User: The target is threonylcarbamoyl-AMP synthase from Moraxella.

Target sequence: MCAYNMPKNGQNTVNENTADMSTSASADKAGSLSDERQFSHMFHVEQLDKAVQYLQSGGVLAYPSESVWGLGCDAFCEQAVREILRIKNRPEEKGVIVLANHADVLKPLLADLPDDEQQQLIARAADNVVRHDGQAVQAKTWLVPVAAAAGIPSWLTGQFDSLAVRITPHPILQKLCEGLKSAHNPYGFLVSTSCNPSGCEPAMNFEQAASYFYDDVGYLLAQNLGFDKPSQIVNLLTDEVLR

Starting binder: DYDYDYDDSENEEYKEITKEYKALARIVARELARLHRLREEIIRNSGDKKAIRFVDKLIDRLFKIFHRISKLIRAAEREARAAREARRRERERR

Predicted complex (target, then binder):
Amino acid sequence: MCAYNMPKNGQNTVNENTADMSTSASADKAGSLSDERQFSHMFHVEQLDKAVQYLQSGGVLAYPSESVWGLGCDAFCEQAVREILRIKNRPEEKGVIVLANHADVLKPLLADLPDDEQQQLIARAADNVVRHDGQAVQAKTWLVPVAAAAGIPSWLTGQFDSLAVRITPHPILQKLCEGLKSAHNPYGFLVSTSCNPSGCEPAMNFEQAASYFYDDVGYLLAQNLGFDKPSQIVNLLTDEVLR
Amino acid sequence: DYDYDYDDSENEEYKEITKEYKALARIVARELARLHRLREEIIRNSGDKKAIRFVDKLIDRLFKIFHRISKLIRAAEREARAAREARRRERERR
């Protein structure tokens, strides 16, 4: 069950309170969310704790990523994942990519493998960028086998036995994933898709993302890493580059 | 189909209104992006907390406007959809 969060504009310090604007068209929302979703919120990098709370409440967030802007949610919030699939017109059987802040979080996924292989694969996954002349130029997305007891829901893996995980090099996203770690989402996984409706080009900045989604999603105001390529897709077990 | 062609000028009017609201939303989004860059410059150069709070208030006000425009777009799209359905039902009544 996706947690429904209370409106954030409870009275704090500053009296520029926007309570009067809460009369927006909250009654026209579809699905199981009942009231004012916190999807139309803008978060500065100093407000990552609030972005985490928004995600944990089932919010969909547009955020800068390694190359293009991403659209994502708490990976263990089924309703939010399904909203992204609806926006993207993406079949559930294709699975989704998730972001993680550190290779060590992969250990429960590898639990069905011998211990020495687990350690080797975690070390491999920690090499999470392609470097050219010492400079990171591209991220990697690992196809990670999923142990039976790992607790990975089917809406993430789709029809596959593996989970696509990017160990993000983006410092802001690392902090976001760290904040998402909870009993509900023990890995701190953040769903990662390109920030666009089905059939459109990925947003490269806030203005383009906002032109797609208006107030239907939240926005994290930060900058991309500036990579000019999407991540490589690499099989973790074989180290084979698939894309 | 002699005469129950529902007034296409009404549907065209909603399309035109929606285009105008979307253009306004784009302008406001651009200004939000500019204010965010200004905020980053203030942090980088001086860290002047009063200036940052002032810019944050402007960002908050512009985002409220963006939210209101978004509601107008949504309402206009609902009206266009309702007009098309009413036209379809009138044709079926013949």

How does the binder sit?

Advisor: It lays two helices across the target. On helix 1, A25 meets target Y214, A29 and R30 meet target E207, L32 rests on target M42 and F206, H36 lies against target L221, and R39 forms a salt bridge with target E46. On helix 2, F63 covers target S40, H41 and M42, while F66 and I73 flank target Y214. Binder H67, S70 and R74 face the acidic target loop carrying D215 and D216. All structures and binding outcomes here are computer predictions, not measurements.

User: What does D56L, written D56->L, do alongside K64->V in the binder?

Advisor: D56->L/K64->V is predicted to be severely damaging. Both mutations replace a charge on helix 2 with a hydrophobic side chain. L56 lies against target H44, which the aspartate only grazed, and position 64 has no lasting contact before or after. The binder shifts, but these contacts don't explain the loss.

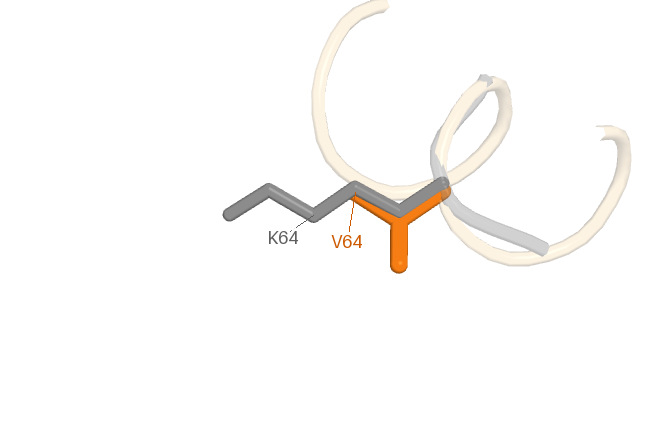
K64->V, with no target residue near enough to draw; close-ups show old side chains in gray, new ones in orange and target residues in blue. These views use one predicted model apiece and draw its polar contacts as dashes; some don't hold up in repeat predictions, and the text doesn't count them.

User: What about R26->T/F66->R/S70->L?

Advisor: Predicted binding is far weaker, and the mutant has no reliable placement. In the parent, R26 skims target E207 and S211, F66 rests on target A210 and Y214, and S70 meets target D215. Putting a charge on a nonpolar patch and a leucine beside an aspartate could both be costly, though their effects can't be separated.

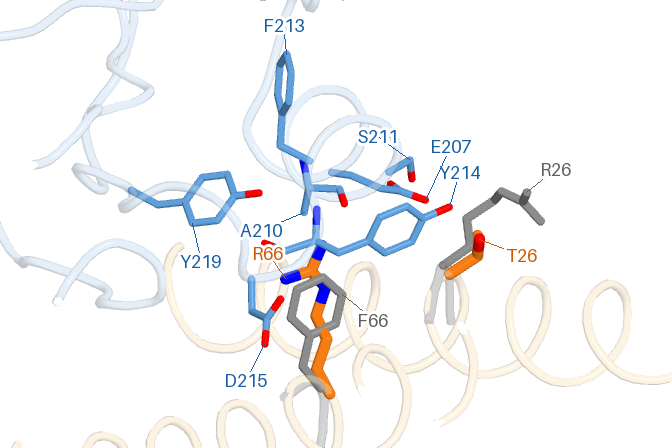
F66->R and R26->T laid onto the parent's pose, near target E207, A210, Y214 and D215.

User: And E40->S/I43->V/H67->R?

Advisor: The predicted effect is negative. On helix 2, H67 hydrogen-bonds to target D215. R67 still touches that aspartate in a shifted pose, but forms neither a hydrogen bond nor a salt bridge, so opposite charge alone doesn't ensure a pairing. On helix 1, position 40 stays free of the target and position 43 still just brushes target E46.

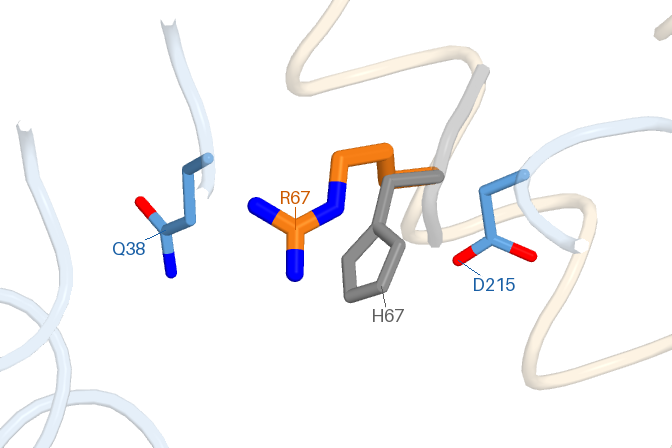
H67->R with target Q38 and D215.

User: How does L32->I/R74->K fare?

Advisor: It is expected to enhance affinity, and this mutant becomes the parent. K74 keeps the arginine's salt bridges to target D215 and D216. I32, branched closer to the backbone than leucine, keeps target F206 but lets go of M42. As the binder resettles, R26 gains contact with target E207, H36 with target A222, and D56 with target H44. The gain may come from this overall fit, and neither mutation can be credited alone.

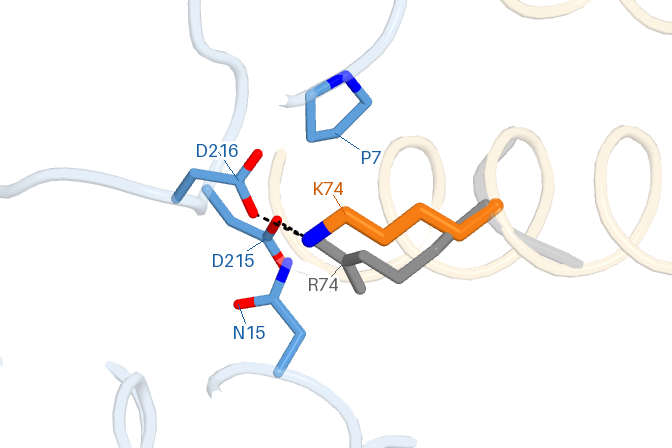
R74->K with target P7, N15, D215 and D216.

User: What happens with K22->V/I32->A/D60->F?

Advisor: Predicted binding is sharply reduced. A32 hardly reaches target F206, probably because a methyl group is too short to fill the space. D60 on helix 2 hydrogen-bonds to target H44 in the parent, whereas F60 lies against target E36 and F39. Position 22 stays at the fringe of target Y214. The binder moves, and the contacts just gained by R26, H36 and D56 disappear.

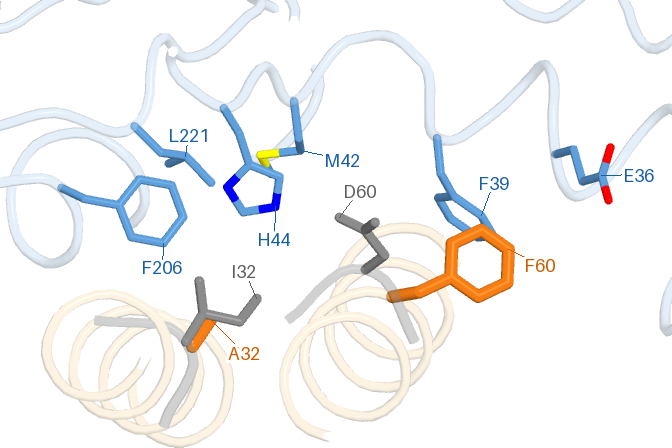
D60->F and I32->A with target E36, F39, M42, H44, F206 and L221.

User: What does A29->R/I59->N do?

Advisor: Predicted binding is essentially unchanged, so the parent stays. R29 stretches along target F206, E207, A210 and S211 and hydrogen-bonds to the E207 backbone. On helix 2, however, N59 largely gives up the isoleucine's contact with target M42 and H44, and binder H36 loses a hydrogen bond to the target L221 backbone. Gains and losses may cancel.

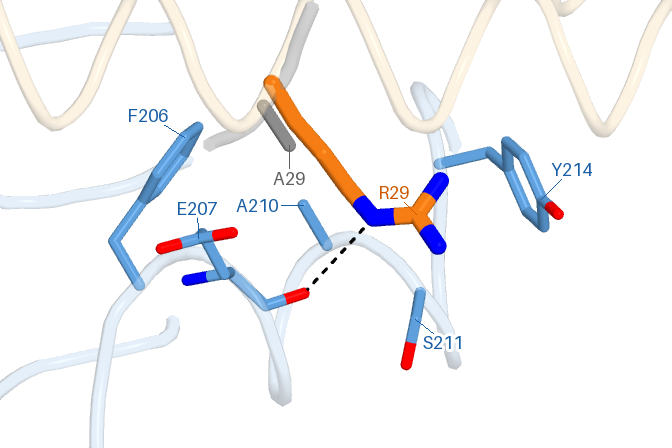
A29->R with target F206, E207, A210, S211 and Y214.

User: And F66->M/H67->N/E77->F, all on helix 2?

Advisor: These are predicted to be tolerated, with no clear gain, and aren't kept. M66 holds target Y214 but loses A210, so a flexible hydrophobic chain seems able to do part of the ring's job. N67 preserves the histidine's hydrogen bond to target D215. F77 reaches target N5, where the glutamate had no partner, while the shifted pose draws binder D56 and I59 off target H44.

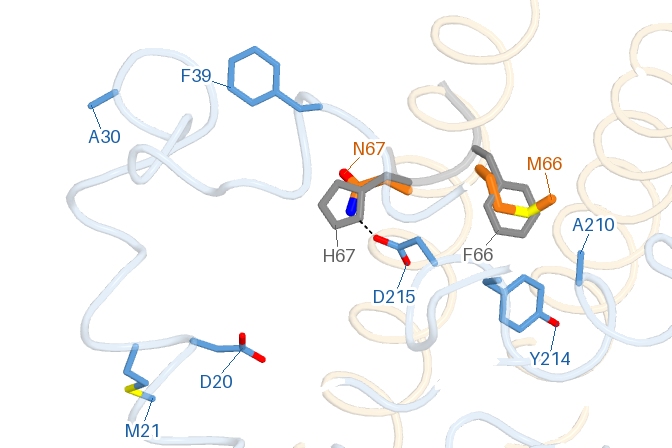
H67->N and F66->M with target residues including F39, A210, Y214 and D215.

User: What about A29->T/I59->Q/K64->E?

Advisor: Predicted binding is stronger, making this the new parent. T29 sits against target F206 and A210, where alanine met E207. Q59 trades nonpolar contact with target M42 and H44 for a hydrogen bond to H44, perhaps helped by its longer reach than asparagine. E64 loses the lysine's salt bridge to target E36. In the new pose, binder E40 hydrogen-bonds to target Q223 and A33 meets target E207, while R30 loses its salt bridge there. No mutation's share is isolated.

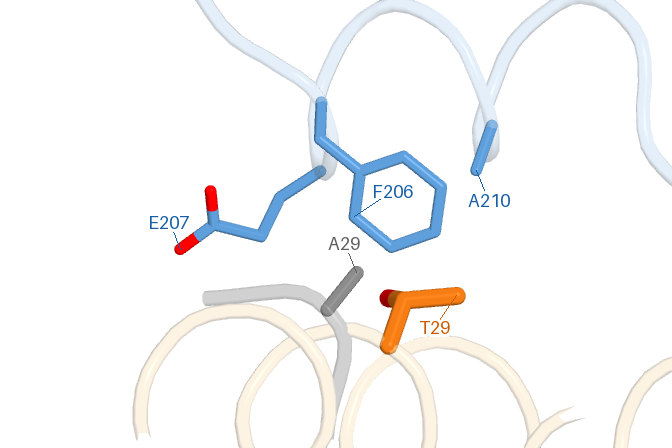
A29->T with target F206, E207 and A210.

User: How about H36->R/D56->E/F63->N?

Advisor: This is expected to reduce affinity drastically, and no dependable pose emerges. The parent's F63 nestles against target H41, M42 and Y219, a surface that a small polar asparagine would probably cover poorly. R36 also brings a charge to the position facing target L221, so the blame may be shared. D56 has only a faint contact with target H44 to lose.

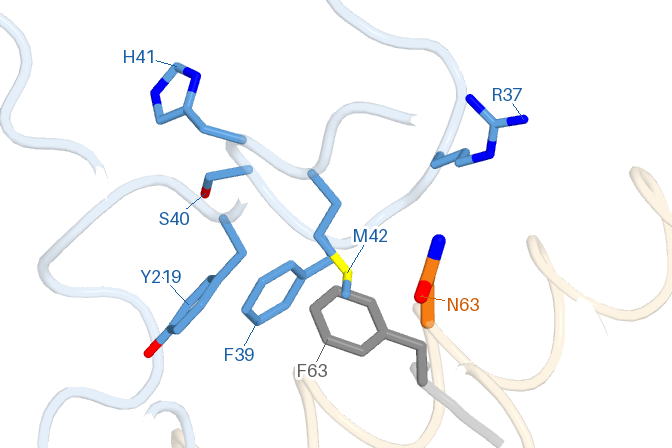
F63->N with target residues including H41, M42 and Y219.

User: What follows from I32->M/R37->M/E64->V?

Advisor: Predicted binding is weaker. M32 reaches target M42 as well as F206, but a wider reach need not mean a better fit. Position 37 trades a glancing contact with target E207 for one with Q223, and V64 just skirts target L33 and E36. The binder shifts, breaking the hydrogen bonds of E40 and Q59 and pulling F63 off target Y219, which may explain the decline.

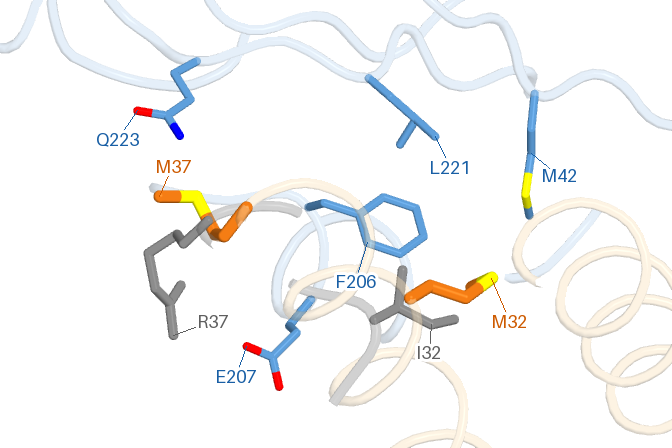
I32->M and R37->M with target M42, F206, E207, L221 and Q223.

User: And I43->H/F63->L?

Advisor: The pair is predicted to be damaging. L63 keeps target M42 but loses H41 and Y219, suggesting that leucine, though hydrophobic, lacks the ring's breadth. H43 stays as marginal to target E46 as the isoleucine, so position 63 is the likelier cause. The pose also moves, and binder E40 loses its hydrogen bond to target Q223.

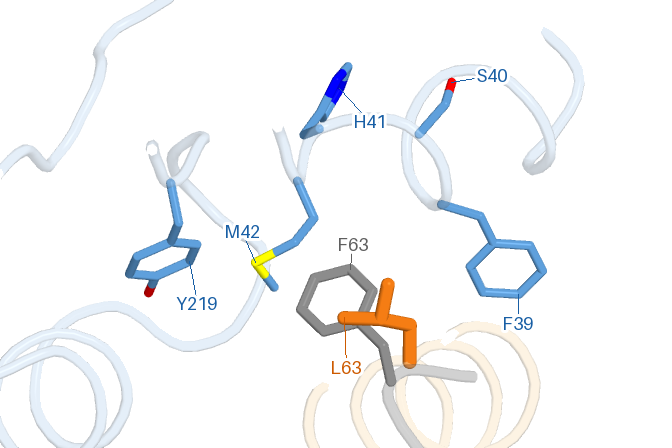
F63->L with target F39, S40, H41, M42 and Y219.

User: What does R30->T/E40->L/E64->I do?

Advisor: The predicted effect is neutral, and the parent stands. T30, like the arginine, scarcely contacts target E207. L40 cannot make the glutamate's hydrogen bond to target Q223, while I64 gains contact with target E36. Either that bond matters little or the new contact offsets its loss.

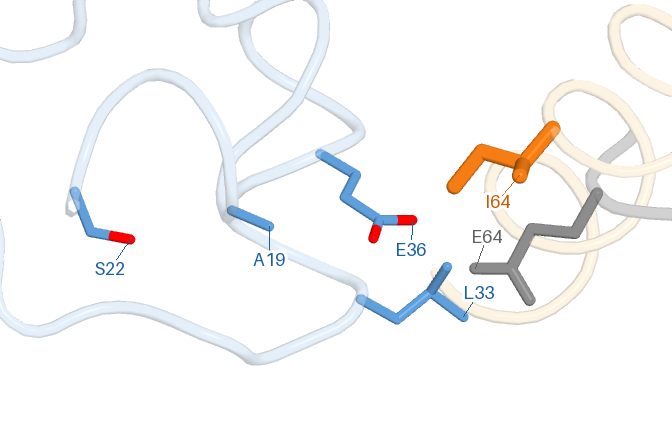
E64->I with target A19, S22, L33 and E36.

User: What about F63->Y/F66->I/I73->V?

Advisor: The predicted effect is strongly negative. Y63 keeps target M42 and Y219 but leaves H41 for F39, S40 and D215. I66 loses target A210, and the shorter V73 no longer reaches target Y214. In the shifted pose, binder S70 loses contact with target D215 and K74 loses its salt bridge to it. Thinner cover around Y214 and a repositioned ring could both contribute.

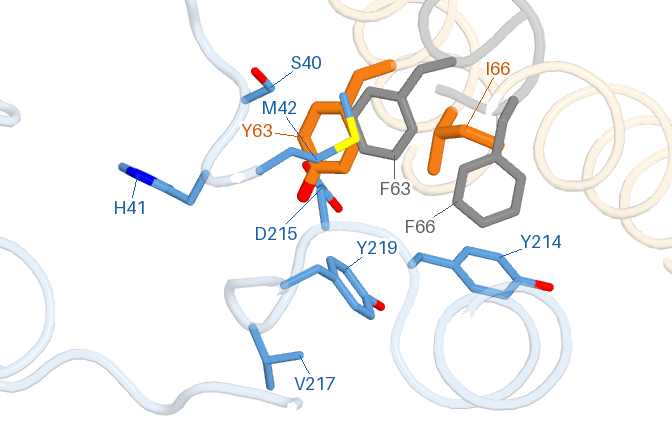
F63->Y and F66->I with target residues including H41, M42, Y214, D215 and Y219.

User: How does K22->Q/A33->S fare?

Advisor: Affinity is expected to stay about level, so neither mutation is kept. The hydroxyl of S33 turns alanine's simple contact with target E207 into a hydrogen bond, and Q22 remains peripheral to target Y214. The new bond may only repay the cost of displacing water from those polar groups.

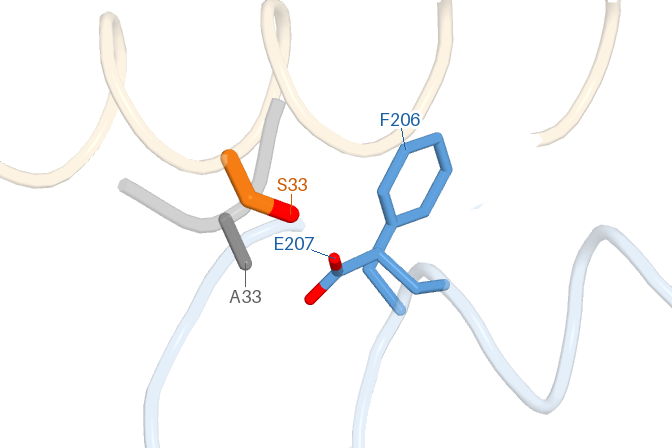
A33->S with target F206 and E207.

User: And H36->Q/D60->E?

Advisor: This mutant is predicted to be tolerated, but doesn't displace the parent. Although the pose shifts, Q36 retains the histidine's contact with target L221 and adds a hydrogen bond to target H44, so a ring seems unnecessary there. E60, like the aspartate, only grazes target M42.

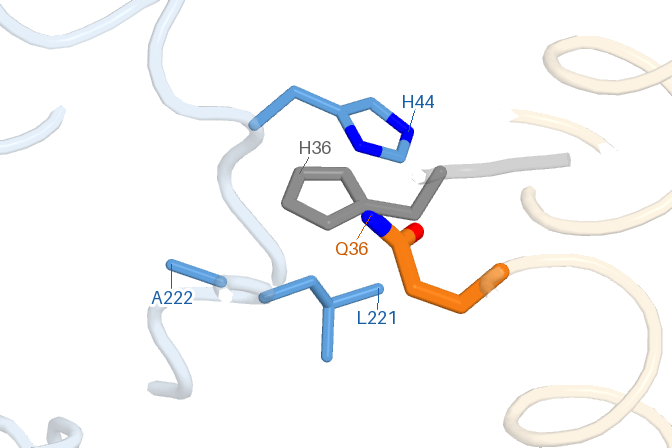
H36->Q with target H44, L221 and A222.

User: What happens with T29->F/I32->L/A33->I?

Advisor: Predicted binding is greatly reduced, with no trustworthy pose. In the parent, these helix 1 positions lie against target F206, E207 and A210. Leucine at 32 is compatible with the starting pose, so crowding by F29 and I33 is a plausible cause. Arginine fits at 29 in an earlier mutant, but it can bend away more easily than a rigid ring.

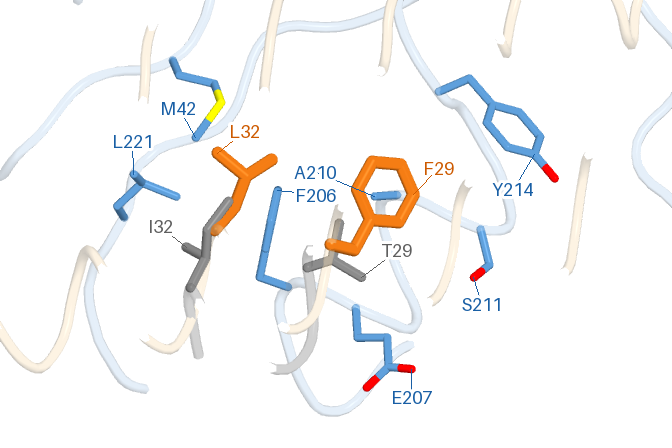
T29->F and I32->L with target residues including M42, F206, E207 and A210.

User: Which design is best overall, and what does this target want?

Advisor: The best carries A29->T/L32->I/I59->Q/K64->E/R74->K. Its interface is modelled with confidence, and predicted binding is improved over the start.

Final binder: DYDYDYDDSENEEYKEITKEYKALARIVTREIARLHRLREEIIRNSGDKKAIRFVDKLQDRLFEIFHRISKLIKAAEREARAAREARRRERERR

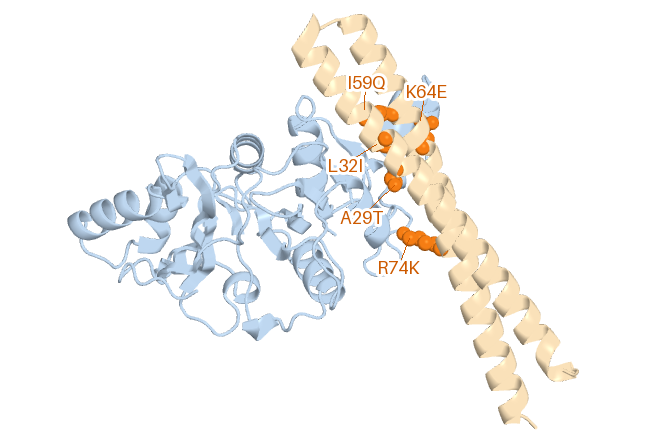
The final complex, with the target pale blue, the binder pale orange and side chains that differ from the start as orange spheres.

Since mutations come in groups, each preference is an inference. The predictions favor a hydrophobic center: phenylalanine at binder 63 against target H41, M42 and Y219, isoleucine at 32 on target F206, and phenylalanine at 66 with isoleucine at 73 around target Y214. Methionine is tolerated at 66. Threonine at 29 and alanine or serine at 33 suit the target helix carrying E207.

Around that center, they favor polar partners: lysine at binder 74 for target D215 and D216, histidine or asparagine at 67 for target D215, glutamine at 59 for target H44, and histidine or glutamine at 36 beside target L221. Binder R39, never varied, pairs with target E46.

The predictions argue against replacing F63, shrinking I32, putting a charge at 66, or adding bulk at 29 and 33 together. Extra hydrogen bonds at the rim bring no dependable gain in predicted binding.